# Substitutions in a minibinder against phosphoglycerate mutase

The target is phosphoglycerate mutase from Pseudomonadota: MILYLIRHGRSQANEQRLVTGTPSDSLSVVGRNQAAGLADWLSKQSVQPERFMVSHWSRARETAEIVFPEADWVTDTRLGETDAGSVANLPLTNFLQDQPNFYANLGNRYPGGESHLDLNARTLACLDEQLQKPCRLMAVVAHSGPITCILQHVLQMDMTSFPAFLPMHATVSVVHFSNQSGVWTGRLAGFALGPAENTVEILHGDH

The starting minibinder is: MTKEERLTQLVNEFVELQEKYQGKKVSPEEVAKKIVENIEDGPDPVEVFEQAIEGIKFLMEGY

A model of the two together, with the target as the first chain:
């Protein structure tokens, strides 16, 4: 089974450097252009997924509709970004100033939200469910949190290093799963792939 | 610099960033082993680590 992990394009919350934003946070103009660029790049690869899953968050659904507009996207809430509760719309710098050691313990829950351990558990439960009914190629549109949980699981890196593999916005990471004696093992076949503009924007734009 | 030397340099940089961000010591040898064992023959491990390091630096430089 091949898994395409697509991170949504930049959102309004990303442009404002918020902790996470909320489920209703939409793609920015930049994010829509990134998603369109990825759509064009994927069309040139002759990619034909058989199953399509998306996070319930608006920015993920908007990205999914741009990248594969004719696909029958199935929404799964386990693919949502980390629920940051009451601090979701704070600037990240303000949150870190008030809670400088928050991320030192992955069991720390956002007030009214969840922890990174909660995120990992629900993300891997979703992946395990999909591996019980394998297909040739599945596309997923989600967020940095869930995608990094899956990538670290595949690379056999535990959550103490989270987040180790943060793909760029509107890129695709590729995992090949194989089954031997009822055991699914994934191997990384590509990381943060896409048009050149999507793979290097981080270092050019904000500093 | 050889490809092997470049990969060793990148693995050490990656581990250093993990220690700095997570506050935990990670064995470079264990990281290199896990990556090599779990990457398909197509992807270049050097490129994978270069992109992963860029992602961590963006996160750290922003905050």
């Amino acid at each position: 089974m091949i898994l395409y992990l697509i991170r949504h394009g930049r959102s309004q919350a990303n442009e404002q450097r918020l902790v996470t934003g909320t489920p209703s946070d939409s793609l920015s103009v930049v994010g829509r252009n990134q998603a369109a660029g990825l759509a064009d790049w994927l069309s040139k690869q002759s990619v034909q997924p058989e199953r399509f899953m998306v996070s319930h968050w608006s920015r993920a659904r908007e990205t999914a509709e741009i990248v594969f507009p004719e696909a029958d996207w199935v929404t799964d809430t386990r693919l949502g970004e980390t629920d940051a509760g009451s601090v979701a719309n704070l600037p990240l710098t303000n949150f870190l100033q008030d809670q400088p050691n928050f991320y030192a313990n992955l069991g720390n829950r956002y007030p009214g939200g969840e922890s990174h351990l909660d995120l990992n558990a629900r993300t891997l439960a979703c992946l395990d469910e999909q591996l019980q009914k394998p297909c040739r190629l599945m596309a997923v549109v989600a967020h940095s949190g869930p995608i990094t949980c899956i990538l670290q699981h595949v690379l056999q890196m535990d959550m103490t290093s989270f987040p180790a593999f943060l793909p760029m916005h509107a890129t695709v990471s590729v995992v090949h799963f194989s089954n031997q004696s009822g055991v699914w093992t994934g191997r990384l076949a590509g990381f943060a792939l896409g048009p050149a503009e999507n793979t290097v924007e981080i270092l050019h734009g904000d500093h | 610099m050889t490809k092997e030397e470049r990969l060793t340099q990148l693995v050490n940089e990656f581990v250093e960033l993990q220690e700095k961000y997570q506050g935990k010591k990670v064995s470079p040898e264990e990281v290199a082993k896990k990556i090599v064992e779990n990457i398909e023959d197509g992807p270049d491990p050097v490129e994978v680590f270069e992109q992963a390091i860029e992602g961590i630096k963006f996160l750290m430089e922003g905050y």

All structures here are computed, and the effect of each substitution is inferred from those predictions rather than measured.

## Step 1: Asn38 to Ser, Gln51 to Glu

Binder Asn38, in helix 2, lies against target Leu155 and hydrogen-bonds to Gln156, while its backbone pairs with Leu188. Binder Gln51, in helix 3, touches target Phe191. With Ser and Glu, predicted binding is reduced, and the start remains the parent sequence. No reliable pose emerges; Ser may be too short to reach Gln156, though either substitution could be responsible.

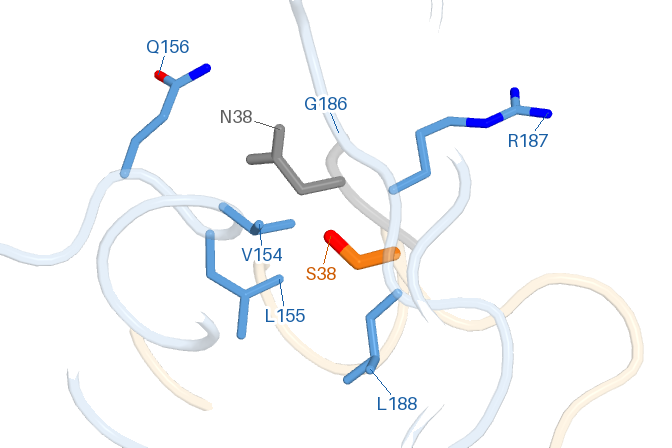
Asn38 to Ser, with the old side chain gray, the new one orange, and target Leu155, Gln156 and Leu188 blue. In every panel, a dashed line is a polar contact in that particular model; the description keeps to bonds found in a majority of the models.

## Step 2: Pro43 to Phe, Gln51 to Ile

Binder Pro43, in the loop before helix 3, rests on target Ala189, and Gln51 on target Phe191. Predicted binding is essentially unchanged, so neither substitution is kept. Phe spreads across target residues 188 to 191 and Ile adds Met168, but binder Ile39 loses its packing against target Leu188, perhaps offsetting the gain.

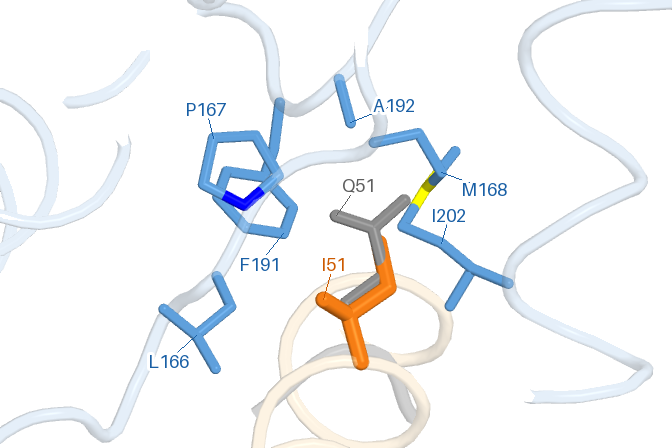
Gln51 to Ile near target Met168 and Phe191, with the old binder laid onto the new pose.

## Step 3: Val26 to Leu, Glu54 to Lys

Binder Val26, in the loop after helix 1, has no consistent contact, and Glu54 in helix 3 only grazes target Met168 and Ile202. Predicted binding is improved, and this becomes the parent sequence. Leu now reaches target Ser161 and Lys lies against Met168, so extra length may help at either site.

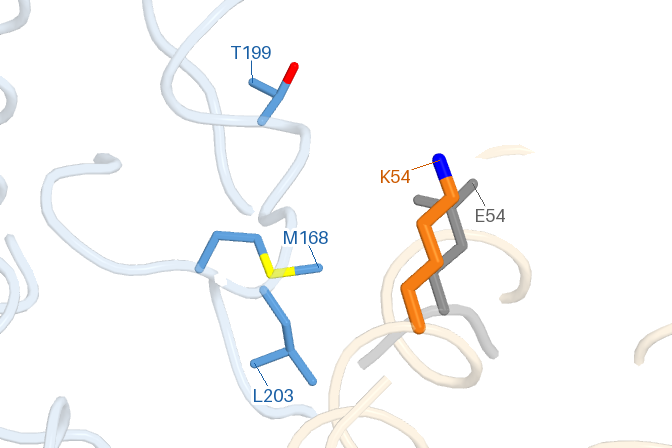
Glu54 to Lys beside target Met168, Thr199 and Leu203.

## Step 4: Glu37 to Trp, Glu40 to Tyr

The backbone of binder Glu37, in helix 2, hydrogen-bonds to target Arg187. Glu40, in the following loop, forms a salt bridge with that arginine and bonds to target His176 and Leu188. The variant is expected to be a weaker binder and is dropped. Its placement is uncertain, but removing two acids near an arginine plausibly costs electrostatic attraction.

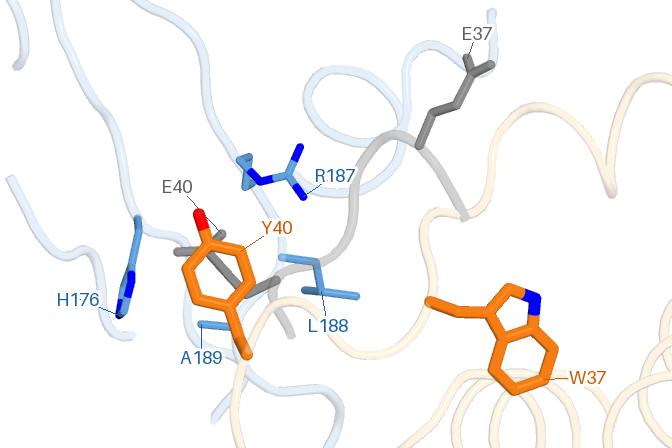
Glu37 to Trp and Glu40 to Tyr, laid onto the parent pose near target His176 and Arg187.

## Step 5: Gln18 to Phe, Asn38 to Asp

Binder Gln18, in helix 1, skims target Ser161, Pro163 and Ala164, while Asn38 hydrogen-bonds to target Gln156 and the Leu155 backbone. Predicted binding is weaker, and the parent sequence stays. There is no dependable pose to inspect. Asp lacks the amide's hydrogen-bond donor, which may matter, as may the bulk of Phe.

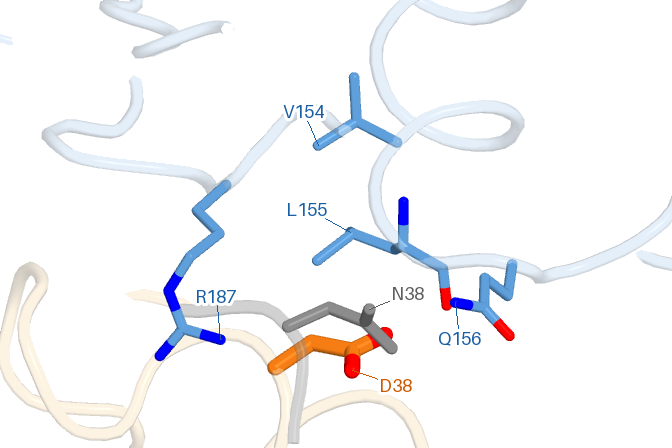
Asn38 to Asp, laid onto the parent pose beside target Leu155 and Gln156.

## Step 6: Lys34 to Gln, Val48 to Arg

Binder Lys34, in helix 2, bonds to the backbone of target Gln156, and Val48 in helix 3 sits against target Phe165 and Phe191. The pair reduces predicted binding and is discarded. The complex is poorly defined; a charged Arg probably fits badly in this hydrophobic patch.

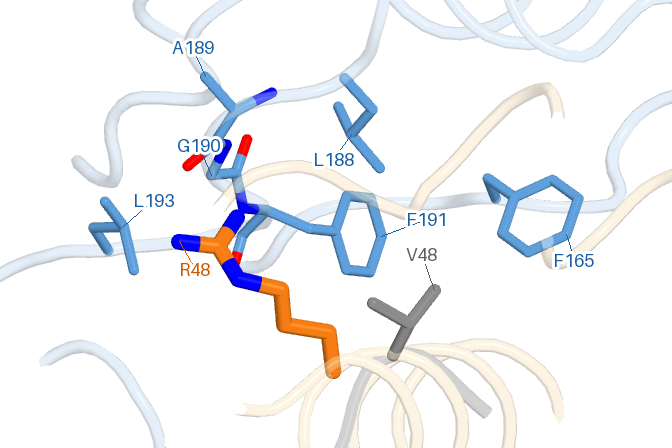
Val48 to Arg, laid onto the parent pose among target Phe165, Leu188 and Phe191.

## Step 7: Ala52 to Leu, Glu61 to Leu

In binder helix 3, Ala52 meets target Phe165 and Glu61 brushes target Arg17. Predicted binding is reduced, so neither is retained. The binder cannot be placed with confidence, possibly because Leu overfills a space suited to a methyl group.

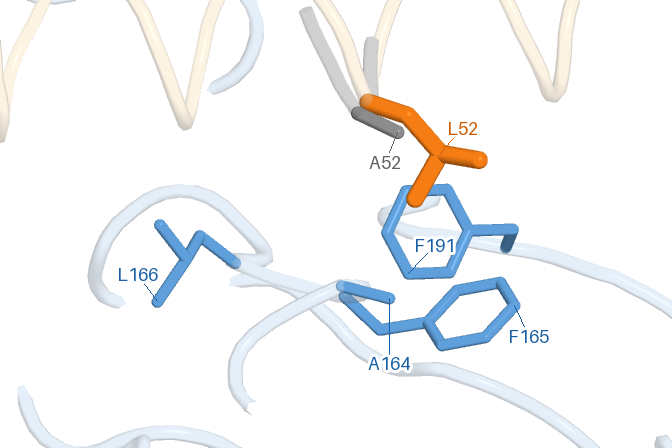
Ala52 to Leu near target Phe165, Leu166 and Phe191.

## Step 8: Phe14 to Asn, Ile39 to Met

Binder Phe14, in helix 1, covers target Met157, Ala164 and Phe165, while loop residue Ile39 leans on target Leu188. This is expected to be a weaker binder, and the parent sequence stands. No clear pose results, though a small polar Asn would presumably leave that nonpolar surface less covered.

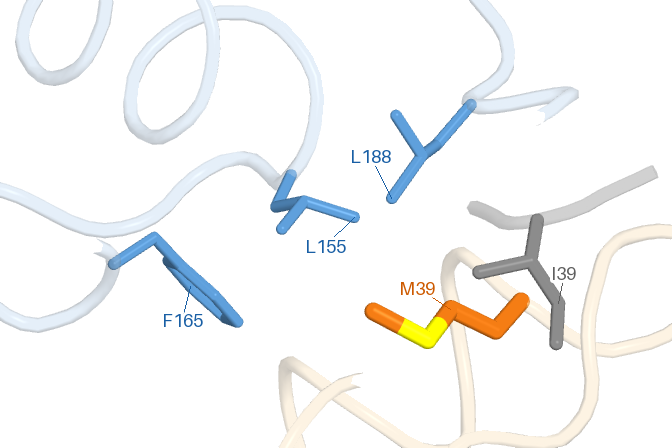
Ile39 to Met among target Leu155, Phe165 and Leu188.

## Step 9: Gln22 to Phe, Phe58 to Gln

Binder Gln22, in helix 1, hydrogen-bonds to the backbone of target Phe162. Phe58, in helix 3, bonds through its own backbone to target Arg17. Predicted binding is much stronger, and both substitutions enter the parent sequence.

The new Phe settles against target Tyr103 and Pro163, while the new Gln bonds to target Arg7 and His169 and touches Met168. Binder Gln18 and Lys24 also gain bonds to the target backbone. Each site seems better matched, with a ring against rings and an amide among polar groups, but their contributions cannot be separated.

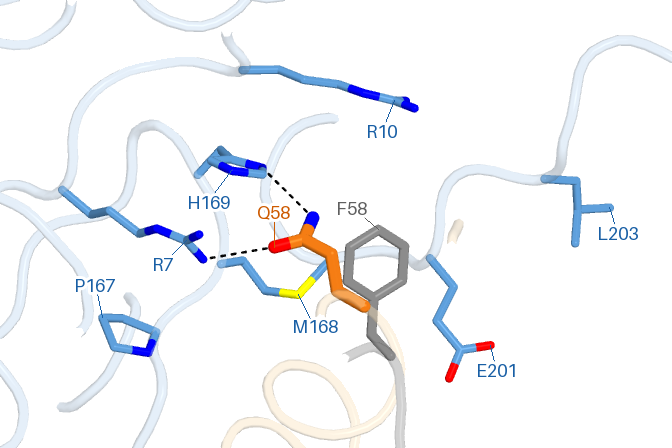
Phe58 to Gln with target Arg7, Met168 and His169.

## Step 10: Phe22 to Leu, Glu40 to Lys

Binder Phe22 contacts target Tyr103 and Pro163, and Glu40 holds the salt bridge to target Arg187. Predicted binding is weaker, and the variant is set aside. Leu keeps both partners, whereas Lys makes only glancing contact with Arg187, and neighboring hydrogen bonds disappear. Charge reversal is therefore the likelier cause.

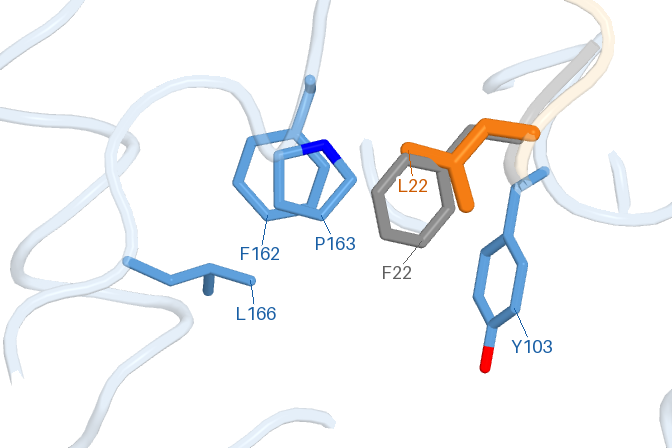
Phe22 to Leu beside target Tyr103 and Pro163.

## Step 11: Lys24 to Arg, Gln51 to Phe

Binder loop residue Lys24 bonds to the target backbone at Tyr103, Thr160 and Phe162. Binder Gln51 touches target Phe191 and Ala192 and bonds to the Thr199 backbone. Predicted binding is greatly reduced, leaving the parent sequence in place. Arg preserves the lysine's bonds, but Phe cannot make the bond to Thr199, and binder Gln58 and Leu59 lose contacts. A disturbed helix 3 may be to blame.

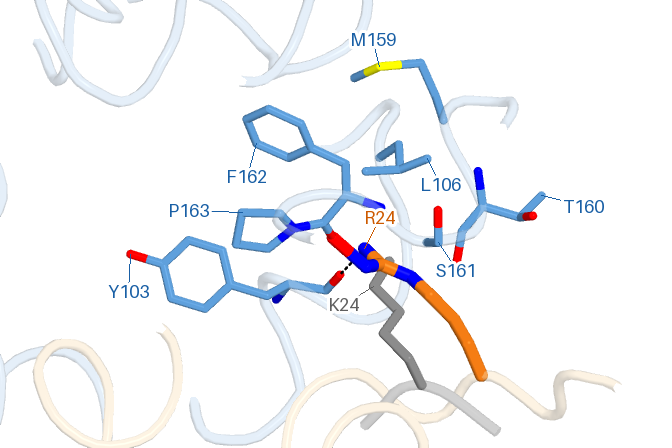
Lys24 to Arg with target Tyr103, Thr160 and Phe162.

## Step 12: Ile35 to Thr, Asn38 to Gly

In binder helix 2, Ile35 rests on target Leu155 and Phe165, and Asn38 engages target Leu155, Gln156 and Leu188. Predicted binding is about the same, and the pair is not adopted. Thr makes only light contact, and Gly retains just the backbone pairing with Leu188. The Asn side chain thus appears dispensable here, although a new backbone bond from binder Phe22 to target Ala104 may compensate.

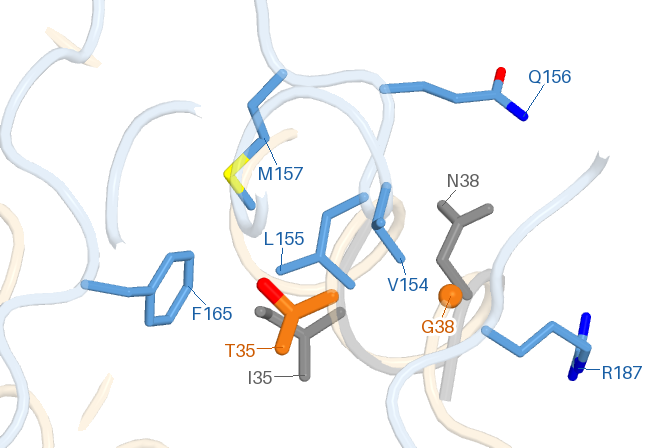
Ile35 to Thr and Asn38 to Gly near target Leu155, Gln156 and Phe165.

## Step 13: Phe14 to Ile, Glu37 to Arg

Binder Phe14 now touches target Ala164, and the Glu37 backbone bonds to target Arg187. With these substitutions predicted binding is weaker, so both are dropped. Neither new residue holds a contact, and binder Asn38 loses its pairing with target Leu188. Ile may lack reach, or Arg may be repelled by Arg187.

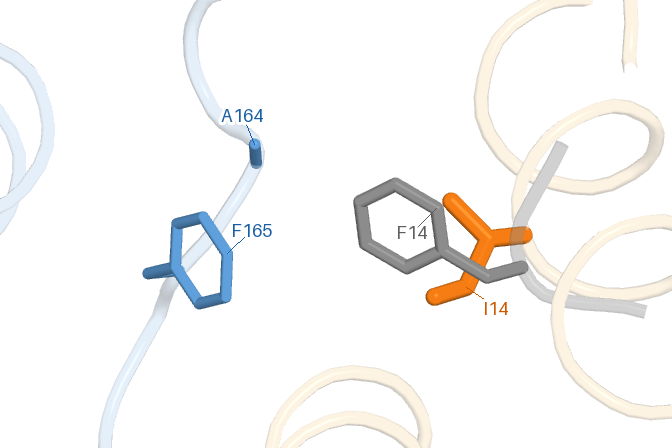
Phe14 to Ile near target Ala164 and Phe165.

## Step 14: Phe14 to Met, Lys34 to Arg

Binder Phe14 sits on target Ala164, while Lys34 touches target Met157 and bonds to the Gln156 backbone. Predicted binding is reduced, and the parent sequence is retained. Arg keeps the lysine's contacts but Met scarcely reaches Ala164, suggesting that the missing ring is the cost.

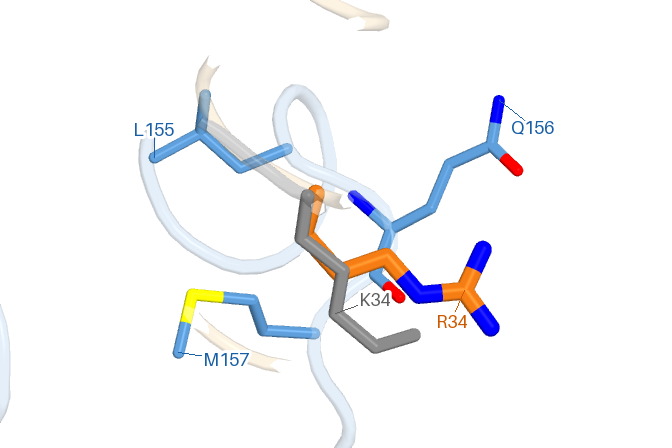
Lys34 to Arg beside target Leu155, Gln156 and Met157.

## Step 15: Ile35 to Val, Pro43 to Ala

Binder Ile35 contacts target Leu155 and Phe165, and Pro43 contacts target Ala189. The variant is expected to be a much stronger binder and becomes the parent sequence. Local contacts do not explain this: Val touches its neighbors only lightly, and Ala simply keeps Ala189. Smaller side chains may let helix 3 reseat, since binder Val48, Gln58 and Glu61 gain contacts with target Phe165, Ile202 and His204, respectively.

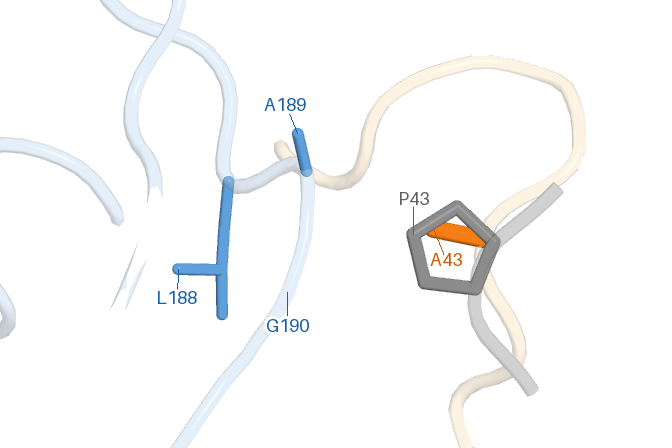
Pro43 to Ala with target Leu188, Ala189 and Gly190.

## Step 16: Phe22 to Leu, Asn38 to Ser

Binder Phe22 lies against target Tyr103, Pro163 and Leu166, and the Asn38 side chain bonds to target Leu155 and Gln156. Predicted binding is weaker, and neither substitution is kept. Leu loses Leu166, while Ser loses both side-chain bonds but still pairs with target Leu188. Since Gly was tolerated at 38 in step 12, the lost ring may matter more, though neither change is isolated.

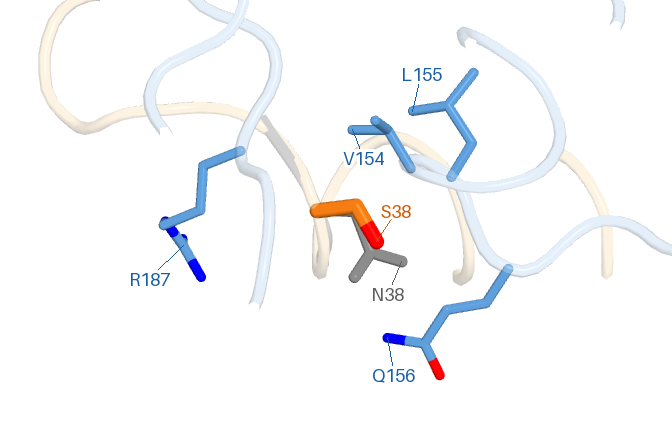
Asn38 to Ser near target Leu155, Gln156 and Arg187.

## The resulting design and what the predictions favor

The best design carries Gln22 to Phe, Val26 to Leu, Ile35 to Val, Pro43 to Ala, Glu54 to Lys and Phe58 to Gln: MTKEERLTQLVNEFVELQEKYFGKKLSPEEVAKKVVENIEDGADPVEVFEQAIKGIKQLMEGY

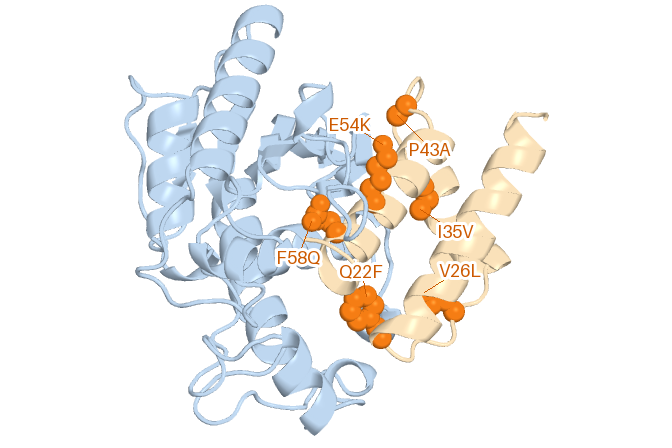
The whole complex, with the target pale blue, the binder pale orange and side chains that differ from the start as orange spheres.

Because substitutions come in pairs, preferences at single positions are inferences. The predictions favor aromatic rings at binder positions 14 and 22, facing target Ala164 and the Tyr103, Pro163 and Leu166 patch, with binder Gln18 and Lys24 bonding to the target backbone nearby. They favor backbone pairing from binder positions 38 and 40 to target Leu188, and an acid at 40 for target Arg187. Compact nonpolar residues suit binder positions 35, 43, 48 and 52, while Leu26, Lys54 and Gln58 extend the binder's contacts.

The predictions disfavor positive charge at binder positions 37, 40 and 48, bulky replacements such as Phe at 51 or Leu at 52, and loss of the ring at 14 or 22.